User: A loop aspartate on the target, a YARHG domain-containing protein from Methyloligella, meets two aromatic rings and an arginine of this nanobody.

Target: MQAYVTTAVAYALLLGTTVLATADMLKYDGMCAMGLASGKTIQTNCNISEEIAGMHYCFGSEEAKAKFMETPEPNIAKAEKFYQSLE

Starting nanobody: QVQLVESGGGLVQAGGSLRLSCAASGITSEIIWMAWYRQDPGKQRALVARIFYFGYARYDDSVKGRFTISRDNAKNTVHLQMNSLKPEDTAVYYCNALAQEGLRHYWGQGTQVTVSS

Predicted structure:
């Protein structure tokens, strides 16, 4: 439980709304999730995003978001694996 | 010949502040992130803070609210503002950059931070 509630900081600046989230709720520090699922590191300003199970995912384009959302669970698994390999 | 050069470390009393700086040269591709790690004697380096191109930052829980990481993309420079320092913050701090080309990590030589009671 601790990884999901460790901070209450930062998400509001990303969307221009009153939605509060921690940096731990922003997946991949704002990199395009579909990019990561495809083995690419694409920086985004998180203007295009989606919330999945309480976590905020960012995308480089509406097309990338749509593709990601066709099969979100496999794409999350791929993105997670690739993101961890950057460590 | 990539170089990451840290500066700003030193000795400070508990409750004080330090500002670490790191300038990266020789990296010709985009830098995915810049980060500060710390190393305690006999331990592996541990992430302290990381910042991405658009300014999104992640912090170790022990430093949240006290440390602020910032990045100047034009100069490939990263800073760590360390406020309300505690003796537990004593460590060697290393600058890290992850470059897009080859997904390669580069490391500085480290700068000592010592916080006295």
């Amino acid at each position: 439980m601790q990884a999901y509630v460790t901070t209450a900081v930062a998400y509001a600046l990303l969307l221009g709304t009153t939605v509060l989230a921690t940096a731990d709720m922003l997946k991949y520090d704002g990199m395009c999730a579909m990019g990561l699922a495809s083995g690419k590191t694409i920086q985004t300003n998180c203007n295009i995003s989606e919330e999945i199970a309480g976590m905020h995912y960012c995308f480089g384009s509406e097309e990338a978001k749509a593709k990601f959302m066709e099969t979100p669970e496999p794409n999350i698994a791929k993105a997670e694996k690739f993101y961890q390999s950057l460590e | 010949q990539v170089q990451l050069v840290e500066s700003g470390g030193g000795l400070v009393q508990a409750g004080g502040s330090l500002r670490l700086s790191c300038a990266a040269s020789g990296i010709t591709s985009e830098i995915i992130w810049m980060a500060w790690y710390r190393q305690d004697p006999g331990k592996q380096r541990a992430l302290v803070a990381r910042i991405f191109y658009f300014g999104y930052a992640r912090y170790d829980d022990s430093v949240k609210g006290r440390f602020t990481i910032s990045r100047d993309n034009a100069k490939n420079t990263v800073h760590l503002q360390m406020n309300s320092l505690k003796p537990e913050d004593t460590a060697v701090y290393y600058c890290n950059a992850l470059a897009q080309e080859g997904l390669r990590h580069y490391w500085g030589q480290g700068t000592q931070v010592t916080v006295s009671s």

How should I read this interface?

Expert: That aspartate is D29, in a site made of loops and helices. Both chains are numbered sequentially, without an antibody scheme. All structures and outcomes here are computed predictions, and real binding may differ. Each round mutates the best design so far.

User: The first mutation is L103I in CDR3, where the leucine rests against target F82 and L86. What happens?

Expert: Predicted binding is weaker, so leucine stays. Isoleucine keeps L86 but misses F82, perhaps because it branches closer to the backbone. Elsewhere, binder Q100 loses its hydrogen bond to target T41, while binder R50 gains one to Y83.

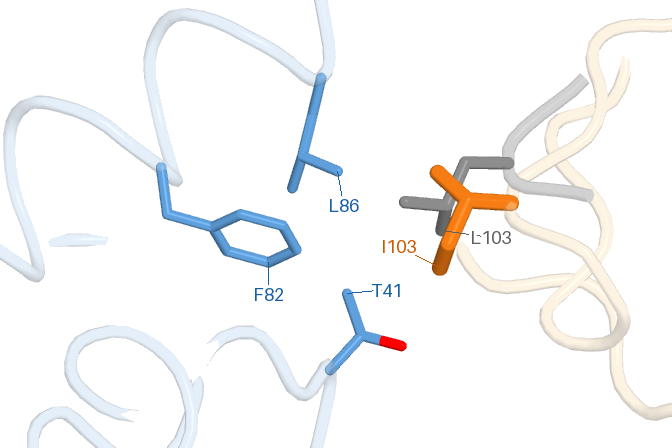
L103I, with the old side chain gray, the new one orange, and target T41, F82 and L86 blue. The close-ups each come from a single predicted structure, whose polar contacts are dashed; a bond that most other predictions lack is treated as absent in the text.

User: What about F52G in CDR2? That ring lies against target D29 and M31.

Expert: The modelled interface improves, and F52G is carried forward. Glycine makes no steady contact, but binder I32 now reaches target M31, W33 reaches Y83, and R50 forms a salt bridge with D29. Removing the ring probably lets its neighbours settle closer.

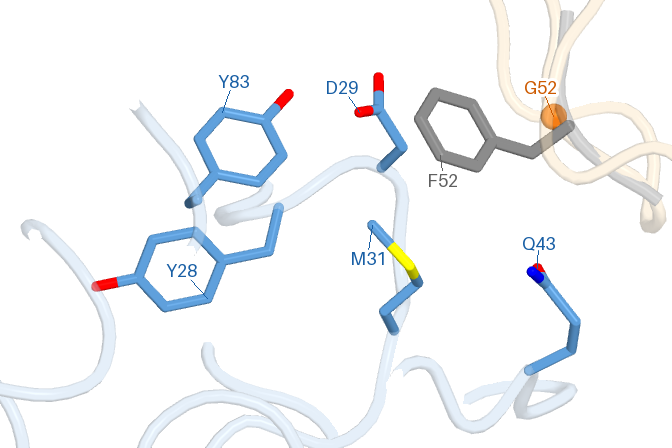
F52G beside target D29, M31 and Y83.

User: In CDR2, R50 has salt bridges to target D29 and E87 and a hydrogen bond to Y83. How does R50K fare?

Expert: It is predicted to strengthen binding and is kept. Lysine has the same partners, so the contacts don't explain the gain. Its smaller charged tip may fit more easily between the acids.

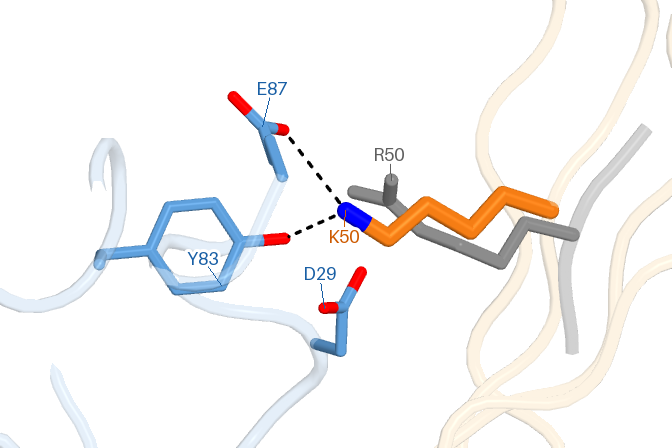
R50K with target D29, Y83 and E87.

User: And F54N, replacing the CDR2 ring that lies along target Q43, T44 and N45?

Expert: Predicted binding is about the same, and F54 remains. Asparagine hydrogen-bonds to the T44 backbone and binder E30 to target Q43, while binder W33 loses touch with M31. The polar gains may offset the lost packing.

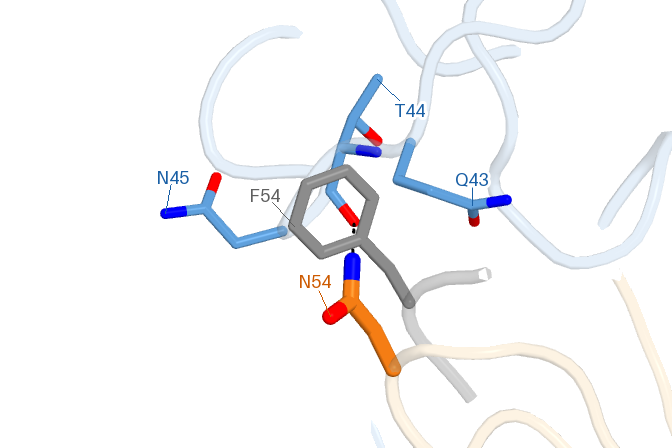
F54N alongside target Q43, T44 and N45.

User: R58 in CDR2 currently forms a salt bridge with target E87. What does R58M do?

Expert: It scores below the best design so far and is dropped. The nanobody shifts, and methionine only grazes target A23, L26 and D29. The positive charge probably helps position the binder on this acidic patch.

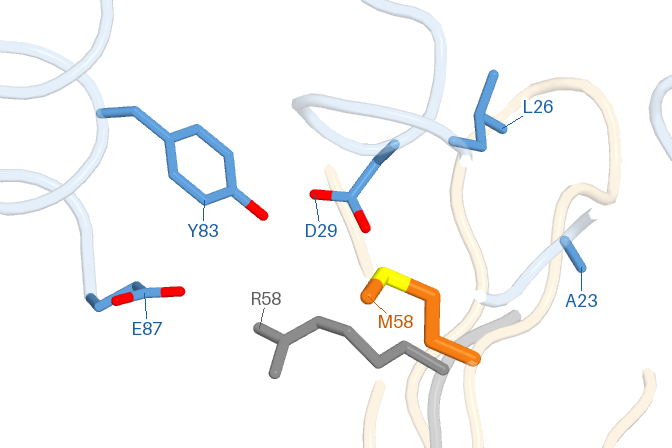
R58M among target A23, L26, D29 and E87.

User: In CDR1, I32 sits against target M31 and T41. What follows from I32M?

Expert: The modelled interface deteriorates, so I32 stays. Methionine touches the same residues, and binder K50 adds packing against D29, so the contacts offer no clear cause. A more flexible side chain may fit less snugly.

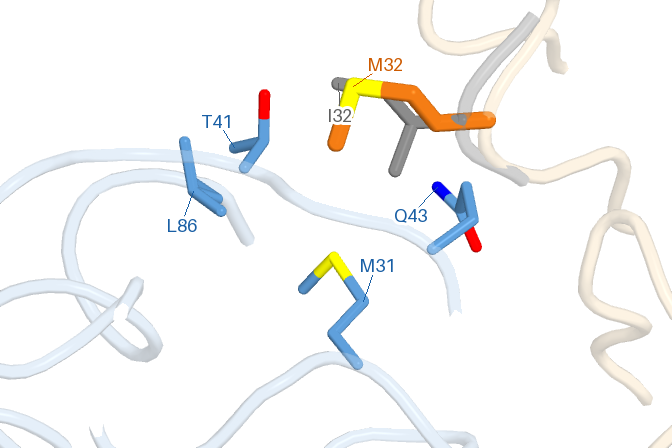
I32M near target M31 and T41.

User: Y56 in CDR2 contacts target L26, D29, G30 and C46, and hydrogen-bonds to the N45 backbone. How about Y56A?

Expert: That is predicted to weaken binding and is set aside. Alanine reaches only D29, apparently too small to span the loop surface that the ring covers.

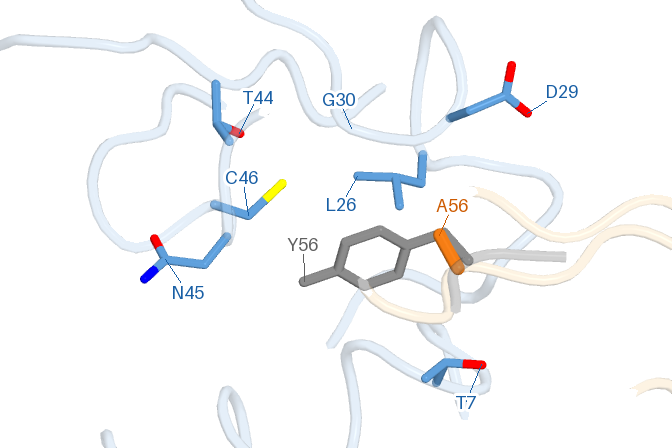
Y56A with target L26, D29, G30, N45 and C46.

User: W33L changes the CDR1 tryptophan touching target M31, Y83, L86 and E87. Where does it land?

Expert: It is inferior by the score, and W33 is retained. Leucine meets only target D29, which binder Y56 stops touching, while binder R58 gains a hydrogen bond to the A23 backbone. Tryptophan's broad ring seems needed to bridge the target's loop and helix.

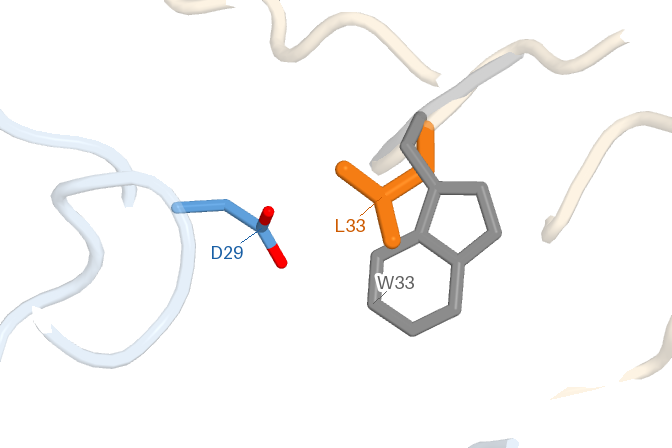
W33L near target D29, with the old binder laid onto the new pose.

User: Back to Y56, with its ring on the target loops and its hydrogen bond to N45. What does Y56F give?

Expert: Predicted binding is stronger, and Y56F joins F52G and R50K. Phenylalanine keeps the ring contacts and rests against N45 without the hydrogen bond, while binder K50 adds packing against D29. The hydroxyl may have cost more to strip of water than its bond repaid.

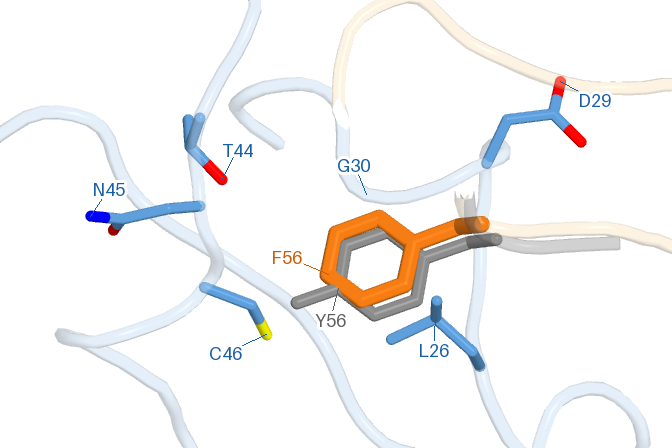
Y56F amid target L26, D29, G30, N45 and C46.

User: F56 now touches target L26, D29, G30, N45 and C46. And F56E?

Expert: The modelled interface deteriorates sharply, so F56 stays. Glutamate contacts only D29, and binder R58 loses its links to target Y83 and E87, although the I32 backbone gains a hydrogen bond to Q43. Losing the ring and placing an acid beside an acid probably both hurt.

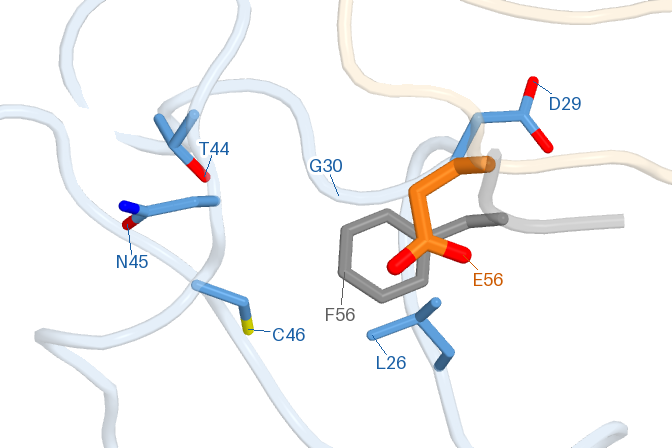
F56E amid target L26, D29, G30, N45 and C46.

User: Q100 in CDR3 hydrogen-bonds to target T41. What comes of Q100H?

Expert: It scores about level, and Q100 remains. Histidine also bonds to T41, so it appears to do the same job.

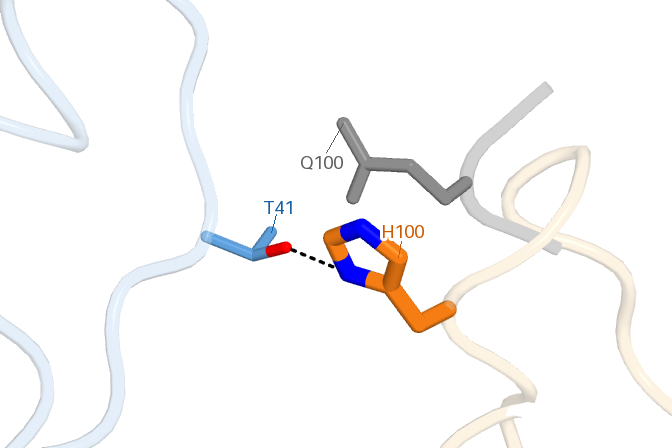
Q100H beside target T41.

User: What about I32T, at the isoleucine lying against target M31 and T41?

Expert: Predicted binding is much weaker, and the mutation is discarded. Threonine keeps both contacts and adds a backbone hydrogen bond to target Q43, while binder Q100 switches its bond to the T41 backbone. That hardly explains so large a drop, though a hydroxyl may sit poorly against nonpolar M31.

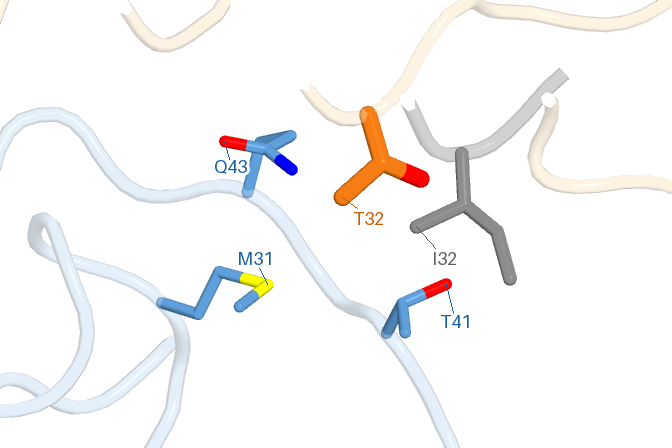
I32T with target M31, T41 and Q43.

User: And Q100S, at the glutamine bonded to target T41?

Expert: Predicted binding is essentially unchanged, and glutamine stays. Serine only brushes T41, which suggests that the hydrogen bond contributes little.

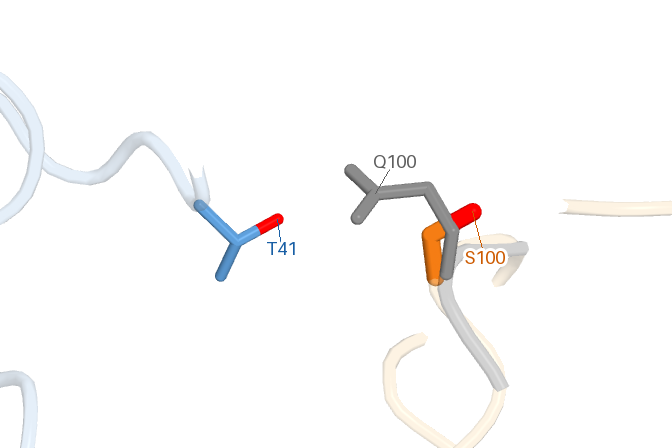
Q100S beside target T41, with the old binder laid onto the new pose.

User: K50 pairs with target D29 and E87 and hydrogen-bonds to Y83. How does K50Y compare?

Expert: It scores far below the best design so far, which keeps K50. The variant cannot be placed reliably, so its contacts are unknown. A bulky, neutral ring probably cannot replace a positive charge between the acids.

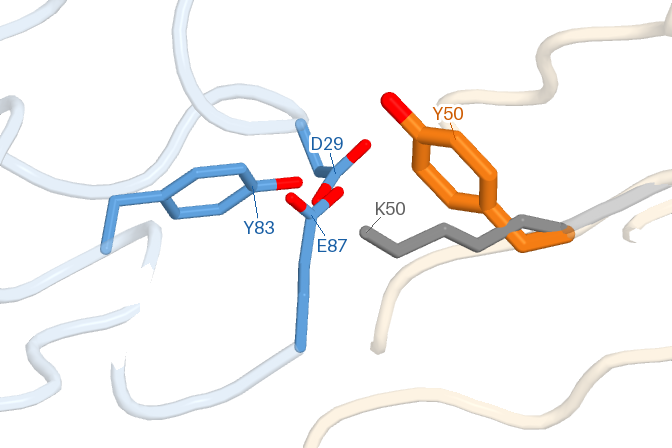
K50Y with target D29, Y83 and E87, the variant laid onto the earlier design's pose.

User: L98 in CDR3 only grazes target L86. What does L98P do?

Expert: It is predicted to weaken binding greatly and is dropped. No dependable binding arrangement emerges. Proline restricts the backbone and lacks an amide hydrogen, so it may distort the base of CDR3.

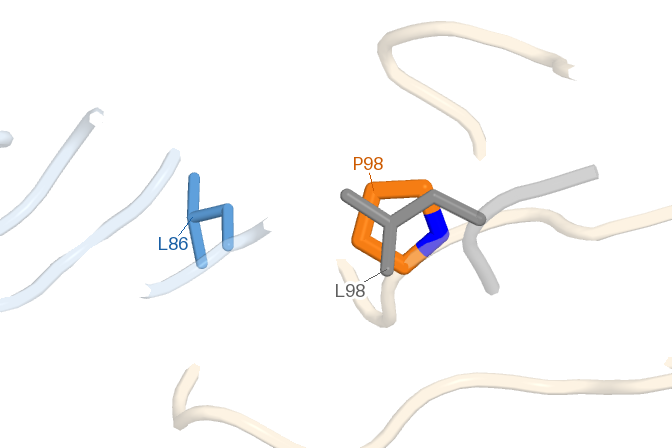
L98P near target L86.

User: And L98F, from the same light contact with target L86?

Expert: The modelled interface holds about steady, and L98 remains. Phenylalanine sits against L86, but binder L103 loses F82 and L86, and binder I32 loses M31. The ring seems to trade existing packing for its own.

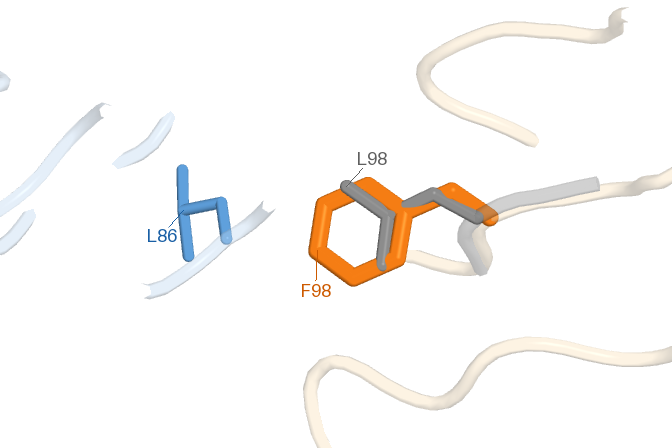
L98F near target L86.

User: How about L98N, again at the leucine skimming target L86?

Expert: It is far inferior by the score, so leucine stays. Asparagine has no lasting target contact, and binder W33 loses Y83. A hydrophobic residue here may support the nanobody's own binding surface.

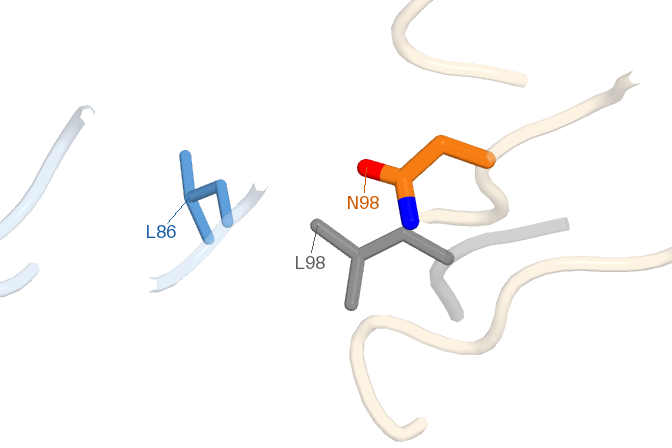
L98N near target L86.

User: Which design is best overall?

Expert: R50K+F52G+Y56F, which scores far above the start and has a confidently predicted interface.

Its sequence: QVQLVESGGGLVQAGGSLRLSCAASGITSEIIWMAWYRQDPGKQRALVAKIGYFGFARYDDSVKGRFTISRDNAKNTVHLQMNSLKPEDTAVYYCNALAQEGLRHYWGQGTQVTVSS

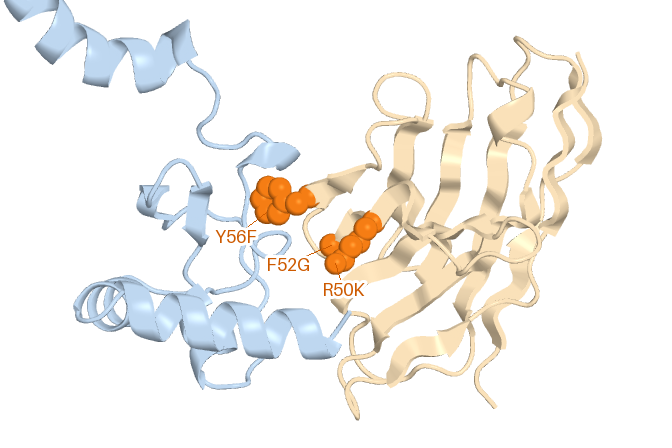
The final complex, with the target pale blue, the binder pale orange, and side chains that differ from the start as orange spheres.

User: What does this target want from a binder?

Expert: The predictions favor aromatic packing flanked by positive charge. Binder W33 spans target M31 and the helix bearing Y83 and L86, while binder F56 covers the loops around D29 and N45. Binder K50 and R58 pair with target D29 and E87, with lysine preferred to arginine at 50. Glycine is favored over phenylalanine at 52, probably to leave room.

Around that core, the predictions favor isoleucine at 32, leucine at 103, and leucine or phenylalanine at 98. Positions 54 and 100 tolerate the polar replacements tried. They disfavor shrinking the rings at 33 or 56, an acid at 56, losing the charge at 50 or 58, threonine or methionine at 32, and proline or asparagine at 98.